# A nanobody interface on a Paenibacillus SRPBCC protein

The site poses a mixed chemical problem: acidic side chains, exposed backbone and hydrophobic groups lie close together, with an arginine nearby. A binder must replace the water around the polar groups while covering the nonpolar ones. The target is an SRPBCC family protein from Paenibacillus, possibly a single domain of it, and the binder is a 114-residue nanobody. All structures and binding outcomes here are computational estimates, and none has been measured.

Target sequence: MNISISIDIAAPKEMVFESYIRDSYVMEWSEFVVEYKFKEEEDRECIKRGVTYTRAEEYLGRFVDIQSEIMEYEPNRRVTVKGACEDWEVWTNFQLEQHEPGVMRVTLTHTREVVALWDRISSLVTRWVLRKQLKQELTRLKAFVERRYQNSLKPPEVPEPVEQAESGED

Starting nanobody: QVQLQESGGGLVQAGGSLRLSCAASGSTFANLRVGWYRQAPGKQREFVAISSNGRGWVAGSVKGRFTISRDNAKNTVYLQMNSLEPEDTAVYYCNVKSGLFRYWGQGTQVTVSA

The two are predicted to dock like this:
Amino acid sequence: MNISISIDIAAPKEMVFESYIRDSYVMEWSEFVVEYKFKEEEDRECIKRGVTYTRAEEYLGRFVDIQSEIMEYEPNRRVTVKGACEDWEVWTNFQLEQHEPGVMRVTLTHTREVVALWDRISSLVTRWVLRKQLKQELTRLKAFVERRYQNSLKPPEVPEPVEQAESGED
Amino acid sequence: QVQLQESGGGLVQAGGSLRLSCAASGSTFANLRVGWYRQAPGKQREFVAISSNGRGWVAGSVKGRFTISRDNAKNTVYLQMNSLEPEDTAVYYCNVKSGLFRYWGQGTQVTVSA
């Protein structure tokens, strides 16, 4: 089964790619992702082919650990992740292309092996549901990245008399 | 637009209990996913518990000791922490996802002394 969804994001390619690959950002925009657990914490900051991690996801009160491995990695262009749990394996390809000046096109492709005839009969419903969920996740990524980009265009806050007063951060 | 306020943190001896509260204003928690996370000094923020769709789930490291519950009438989510250990010392944050964005509270300090 192969599902491919595209969306356009008005932001620089580096900002789009970083928002997809860094777990601290993914936890902000994703509906499903709860945490990434790396065996070696240094890998969190140095993503490359061969890095493995566990991606914990939650949906409707169900919690699943997805064993993940980076299979392909081209900075600011594409990444492919193999995800597996007990009974299934899925390959996720993220591709980033310039669509128009200032607009990046993200294409997310899920590839899952259909192993049995009964899986083929039920896969049309599963495909339709999964396509909707992926589209919603890409919409969340878009909203997050475009907000980050617009905020980066604001002038830095000028330190004025307010610098003598503590903010509410204490 | 959702505002969150955590409370119930403090100093407690090992083996003790605390109950954290997360209250929302500006929106209701009904049908929203609410989570508890914690961050110890020098460590990454880690998952603790989640309440979603009438169900609760806790991280394996706190299973059997921590329980998450929700009171929709008070628009509040609770984290009951029992059998506390010094390793549970951290700032505890709640969050909620509303619309396209995730909102975090300011956190409450929990300190567990030996």
């Amino acid at each position: 089964m192969n599902i491919s969804i595209s969306i356009d994001i008005a932001a620089p390619k580096e900002m789009v790619f970083e928002s997809y690959i860094r777990d601290s950002y993914v936890m902000e925009w994703s509906e499903f992702v709860v945490e990434y657990k790396f065996k070696e914490e240094e890998d969190r900051e140095c993503i490359k082919r061969g890095v493995t991690y566990t991606r914990a996801e939650e949906y409707l009160g169900r919690f699943v650990d997805i064993q993940s491995e980076i299979m392909e990695y081209e900075p600011n262009r594409r990444v492919t992740v193999k995800g597996a749990c007990e009974d299934w394996e899925v390959w996720t390809n993220f591709q980033l292309e310039q669509h128009e000046p200032g607009v990046m096109r993200v294409t997310l492709t899920h590839t899952r092996e259909v192993v049995a005839l009964w899986d083929r009969i039920s896969s049309l419903v599963t495909r339709w549901v999964l396509r909707k969920q992926l589209k919603q996740e890409l919409t969340r990524l878009k909203a997050f990245v475009e907000r980050r980009y617009q905020n980066s265009l604001k002038p830095p806050e000028v330190p004025e008399p307010v610098e003598q007063a503590e903010s509410g951060e204490d | 637009q959702v505002q969150l306020q955590e409370s119930g943190g403090g100093l407690v001896q090992a083996g003790g209990s605390l109950r954290l509260s997360c209250a929302a204003s500006g929106s209701t928690f009904a049908n929203l996913r609410v989570g508890w996370y914690r961050q110890a000094p020098g460590k990454q923020r880690e998952f603790v518990a989640i309440s979603s769709n009438g169900r609760g789930w806790v991280a394996g490291s706190v299973k059997g000791r921590f329980t998450i519950s929700r009171d929709n009438a008070k628009n509040t989510v609770y984290l009951q922490m029992n059998s506390l250990e010094p390793e549970d010392t951290a700032v505890y944050y709640c969050n909620v996802k509303s619309g396209l964005f995730r909102y975090w509270g300011q956190g409450t300090q929990v300190t567990v002394s030996a």

Residues are numbered sequentially along each chain, without an antibody numbering scheme. The site includes the target's helical M27–W29, loop S30–V33, strand residues V34, E35, E58 and F63, loop residues L60 and G61, and helical R140 and A143. Each step mutates the parent sequence, meaning the best design so far. Mutations are always in the nanobody.

## The surface around E31 and E58

Step 1 combines R33S in CDR1 with S98T in CDR3. R33 forms a salt bridge with target E58 and a hydrogen bond to the E31 backbone, while S98 has no persistent contact. The variant is expected to be a stronger binder and becomes the parent sequence. S33 only grazes E58, and T98 stays off the target. The salt bridge is evidently dispensable, although neither mutation can be credited alone.

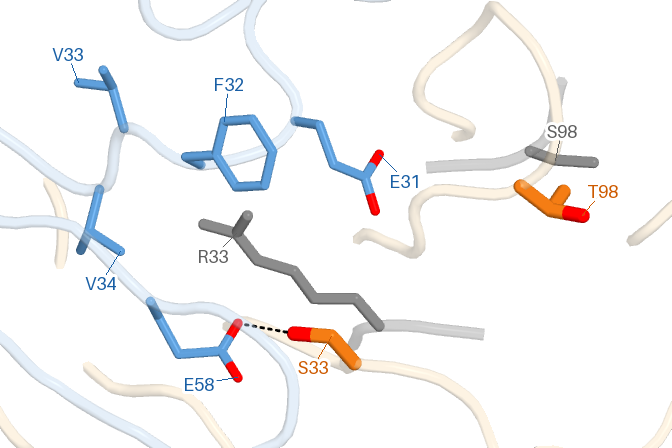
R33S and S98T near target E31–V34 and E58, with old side chains in gray, new ones in orange and target residues in blue. Here and below, any dashes link polar atoms that lie close in one sampled model; some don't hold up in repeat predictions, and the text doesn't count them.

Step 2 introduces G56T at a CDR2 glycine with no stable target contact. This is predicted to strengthen binding and is carried forward. T56 merely brushes target F63, but elsewhere nanobody K97 gains a hydrogen bond to the E58 backbone, G99 bonds to E31, and Y37 packs against M27, while F101 loses target R147 and W104 loses a bond to E28. Threonine may restrict the loop and so act indirectly.

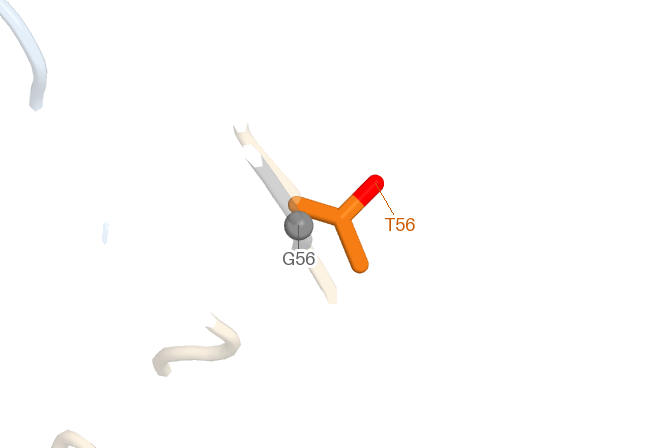
Close-up of G56T, with no target residue near enough to be drawn.

Step 3 tests G99P in CDR3, where the glycine backbone hydrogen-bonds to target E31 and R140. The mutation is expected to hurt. P99 keeps the R140 bond but loses that to E31, plausibly because proline has no amide hydrogen and limits backbone geometry.

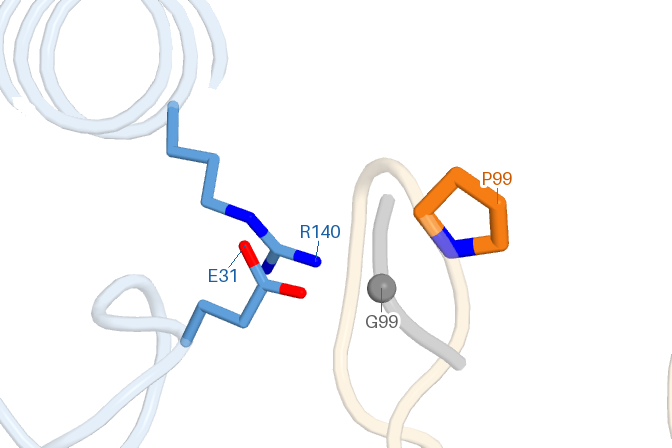
G99P with target E31 and R140.

In step 4, I50L alters a CDR2 residue that packs against target E58 and F63. A weaker binder is expected. L50 reaches only E58, the pose shifts, and nanobody S52 loses its bond to the G61 backbone. Since the two side chains are isomers, the position of the branch probably matters here.

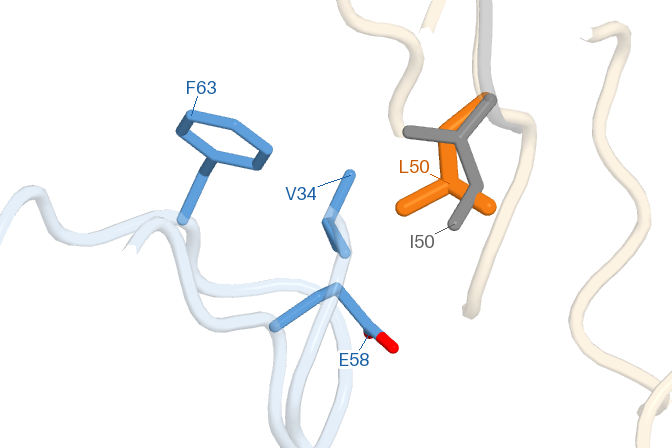
I50L with target V34, E58 and F63.

## CDR3 and the M27–V33 segment

Step 5 pairs K97R with L100D. K97 bonds to the backbone of target E31 and E58, packs on E31 and forms a salt bridge with E58; the L100 backbone bonds to R140. Together they are predicted to weaken binding. R97 retains the salt bridge and the E31 bond but loses its other contacts, and D100 hardly meets R140. The favorable charge of aspartate yields no salt bridge, and either mutation could be responsible.

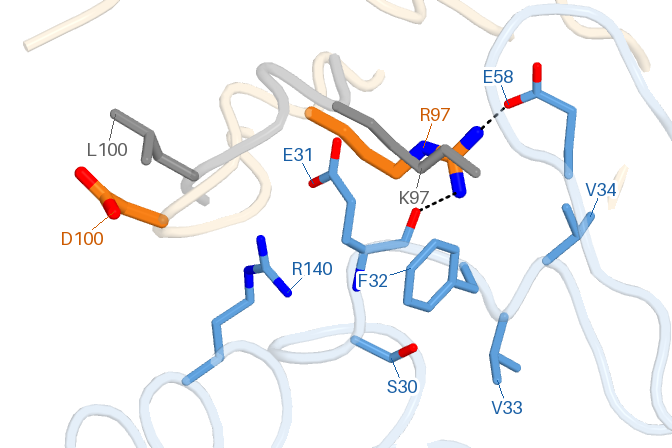
K97R and L100D with target S30–V34, E58 and R140.

Step 6 makes R102A. The arginine bonds to the backbone of target M27 and V33 and lies against M27, E28 and S30, while its own backbone bonds to E31. The variant is expected to be a much weaker binder. A102 touches only E28, and nanobody K97 loses its E31 and E58 bonds. Alanine is probably too small to occupy this stretch or support its neighbors.

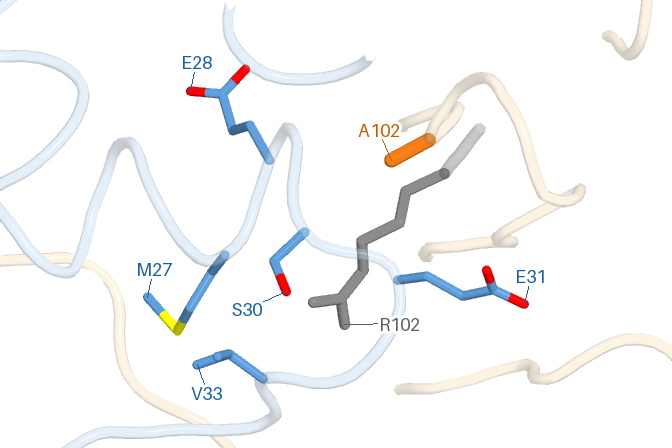
R102A with target M27, E28, S30, E31 and V33.

Step 7 combines K97Y and R102V, replacing both basic residues that engage the target backbone around E31. This is predicted to weaken binding sharply. No reliable pose emerges, so new contacts cannot be assigned. Losing both charges beside an acidic surface, or crowding by tyrosine, could account for it.

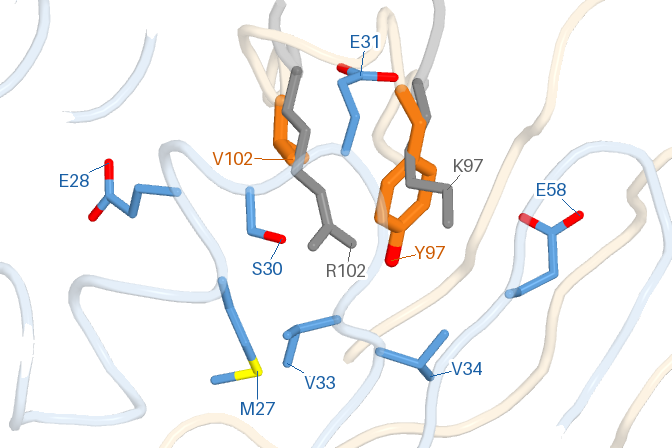
K97Y and R102V overlaid on the parent's pose, with target M27, E28, S30, E31, V33, V34 and E58.

Step 8 joins R102V to N53L in CDR2. N53 packs against target L60 and bonds to its backbone, and R102 holds the M27–V33 contacts described above. The pair is expected to help and defines the new parent sequence. L53 keeps the L60 packing without the hydrogen bond, and V102 rests on W29. Nanobody K97 trades its E58 contacts for the V33 backbone, and F101 gains packing on R140. Nonpolar contact may compensate for the lost bonds, though neither mutation is isolated. That valine is tolerated here casts suspicion on K97Y in step 7.

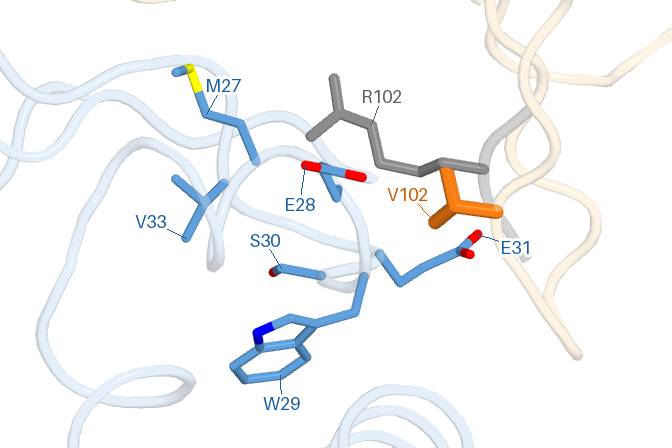
R102V with target M27–E31 and V33.

## The E58–F63 hairpin and the R140 helix

Step 9 introduces S52L and L100V. S52 in CDR2 hydrogen-bonds to target E58 and the G61 backbone, and L100 bonds through its backbone to R140. A far weaker binder is expected. L52 still packs on E58 but makes neither bond, V100 scarcely contacts R140, and nanobody L53 leaves L60. Removing the hydroxyl is a plausible cause, but the valine may contribute.

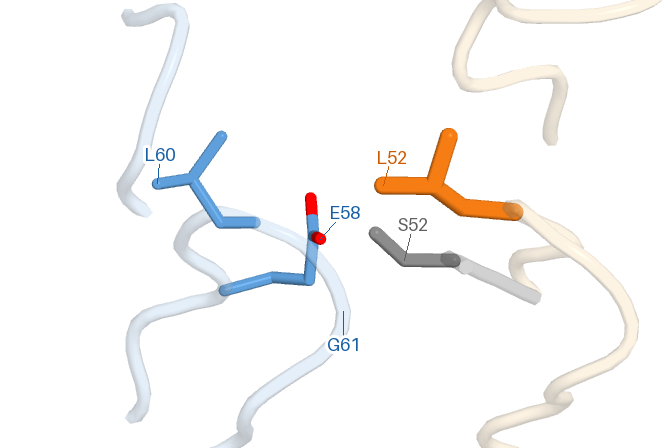
S52L with target E58, L60 and G61.

Step 10 places tyrosine at two small positions, S52Y and G99Y. The serine links target E58 and G61, and the glycine backbone links E31 and R140. These mutations are expected to hurt severely, and no dependable pose is obtained. One or both rings may simply lack room.

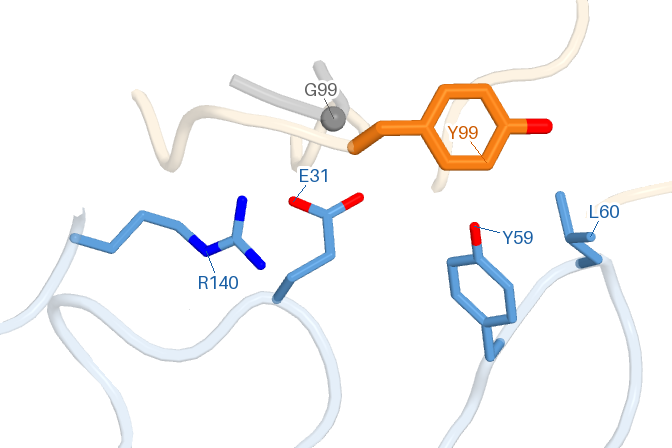
G99Y overlaid on the parent's pose, with target E31, Y59, L60 and R140.

In step 11, G99R and F101P replace that same glycine and the phenylalanine lying against target R140 and A143. They are predicted to weaken binding greatly. R99 loses the E31 bond, as proline did, while P101 makes no lasting contact and nanobody L100 loses its R140 bond. Both sides of CDR3 appear to lose support.

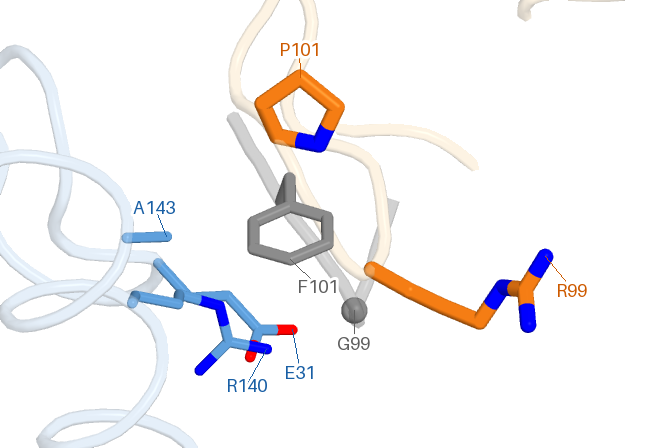
G99R and F101P with target E31, R140 and A143.

Step 12 tests W57R, where the CDR2 tryptophan packs against target F63. Predicted binding is about unchanged, and the parent sequence stays. R57 keeps the F63 contact and forms salt bridges with target E35 and D65, but sits near the positive K37. Repulsion and the cost of shedding water may cancel the new attractions.

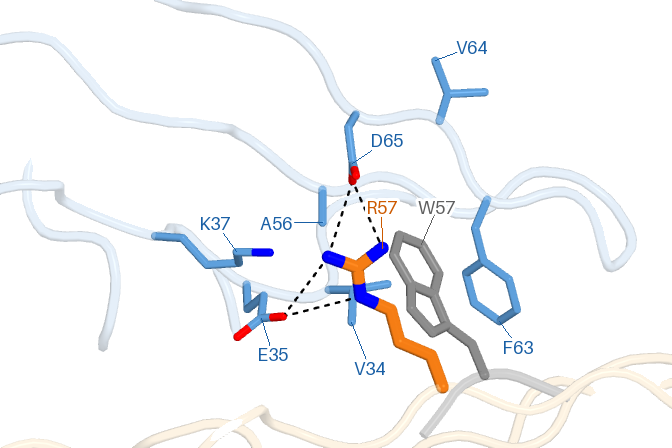
W57R with target V34, E35, K37, A56 and F63–D65.

Step 13 combines S33D with F101Y. In the parent sequence, S33 now hydrogen-bonds to target E58, and F101 covers R140 and A143. The variant is expected to be a much weaker binder and has no credible pose. Repulsion between aspartate and E58 is a reasonable inference, though the added tyrosine hydroxyl cannot be excluded.

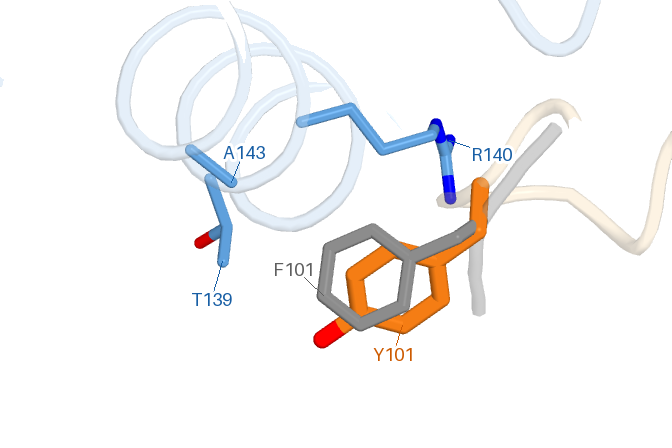
F101Y overlaid on the parent's pose, with target T139, R140 and A143.

## Contacts at G61, F63 and the flanking helices

Step 14 makes R55A, removing a CDR2 side chain that bonds to the backbone of target G61. The mutation is expected to hurt. A55 has only marginal contact with G61 and F63, and nanobody F101 loses its R140 packing. The arginine probably helps secure CDR2 against the target loop.

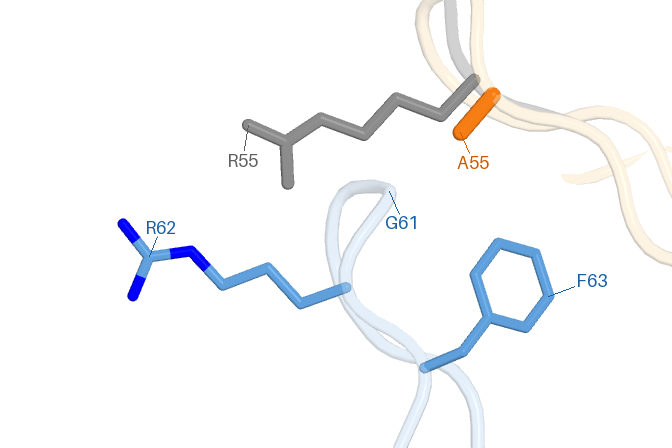
R55A with target G61, R62 and F63.

Step 15 pairs T98N with F101W. T98 skims target E31, while F101 packs on R140 and A143. No appreciable change in binding is predicted, and neither mutation is retained. N98 and W101 reproduce the old contacts, suggesting that the helix accommodates a larger ring without rewarding it.

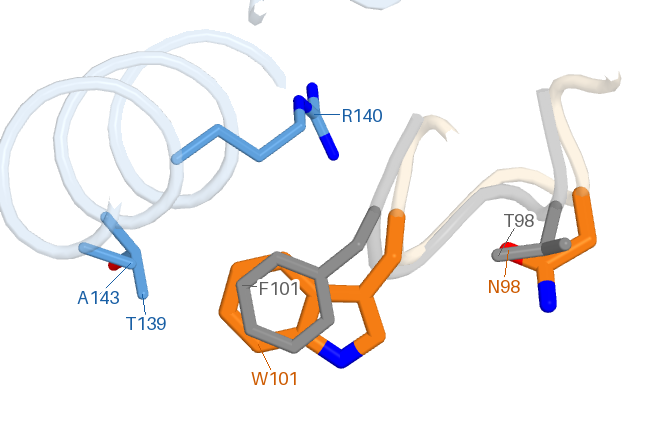
F101W and T98N with target T139, R140 and A143.

Step 16 introduces W57Y and G99T, changing the ring on target F63 and the glycine bonded to E31 and R140. This is predicted to weaken binding substantially. Y57 keeps F63, adds packing on V34 and A56, and bonds to E35 and K37, but T99 loses the E31 bond. Given the tolerance for arginine at 57 and the earlier losses at 99, G99T is the likelier cause.

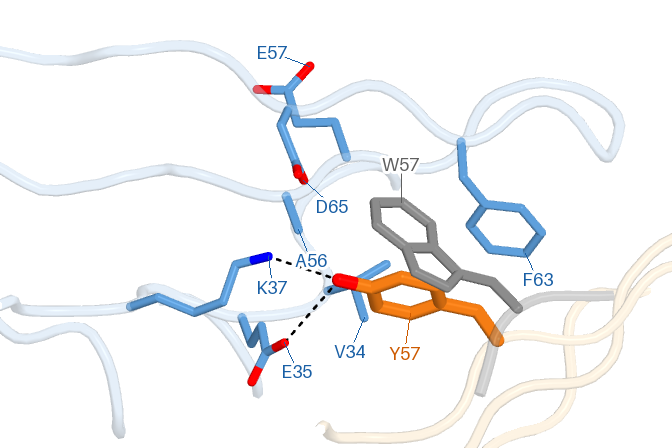
W57Y with target V34, E35, K37, A56, E57, F63 and D65.

Step 17 combines W57M and V102K, whose original residues pack on target F63 and W29, respectively. The variant is expected to bind about as well as the parent sequence, which is kept. M57 preserves the F63 contact. K102 bonds to the backbone of M27, S30 and V33, and nanobody K97 regains its E58 salt bridge. Position 102 seems to allow either polar bonding or nonpolar packing.

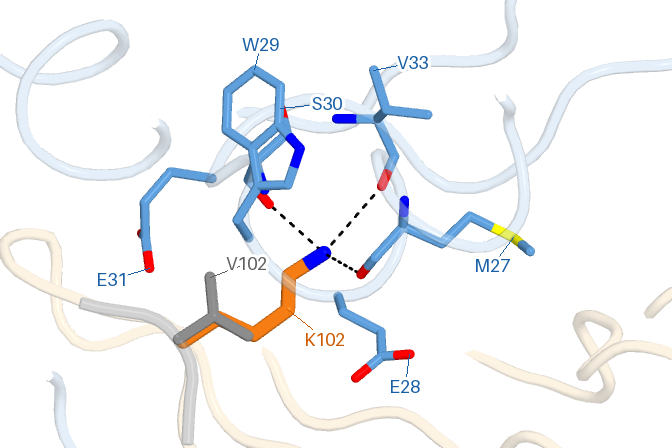
V102K with target M27–E31 and V33.

Step 18 tests S52N with L100I. S52 bonds to target E58 and G61, and the L100 backbone to R140. The result is expected to be a weaker binder. I100 retains its bond and N52 still engages E58, but the G61 bond disappears. Asparagine may be too long to serve both partners, although the isoleucine is not tested alone.

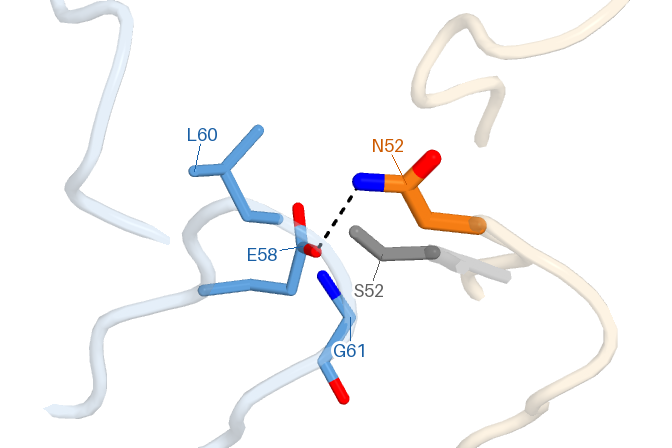
S52N with target E58, L60 and G61.

## Requirements of the site

The best design overall comes from step 8 and carries R33S, N53L, G56T, S98T and R102V. It has a confidently modelled interface and is expected to be a much stronger binder than the starting nanobody.

Final nanobody: QVQLQESGGGLVQAGGSLRLSCAASGSTFANLSVGWYRQAPGKQREFVAISSLGRTWVAGSVKGRFTISRDNAKNTVYLQMNSLEPEDTAVYYCNVKTGLFVYWGQGTQVTVSA

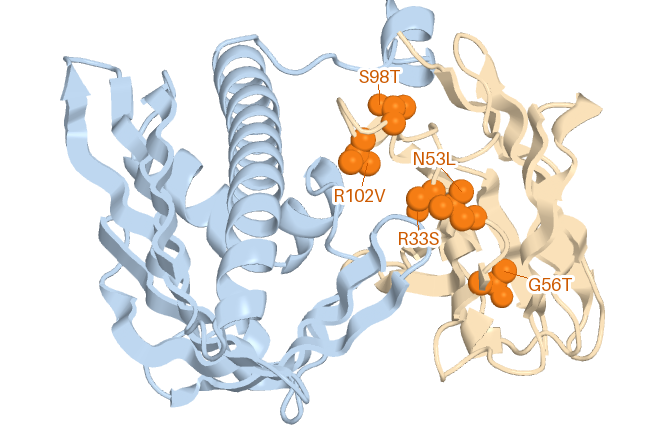
The final complex, with the target in pale blue, the nanobody in pale orange and side chains that differ from the start as orange spheres.

In CDR2, the predictions favor isoleucine at 50 against target E58 and F63, a small hydroxyl at 52 linking E58 and G61, and arginine at 55 on the G61 backbone. Threonine is preferred to glycine at 56, and leucine suits 53 beside L60. Position 57 can cover F63 with tryptophan, arginine or methionine. In CDR1, serine at 33 suffices for E58.

In CDR3, they favor lysine at 97 and glycine at 99 around target E31, leucine at 100 with its backbone on R140, and phenylalanine or tryptophan at 101 over R140 and A143. Position 102 needs more than alanine: either valine against W29 or a long basic side chain reaching the target backbone. Framework residues Y37, Q44, F47 and W104, never mutated, complete the modelled interface.

The predictions argue against replacing G99, enlarging S52, shortening R55 or placing an acid beside target E58, though much of this evidence comes from paired mutations. Extra salt bridges bring no predicted gain by themselves; close fit and intact backbone hydrogen bonds appear to count for more.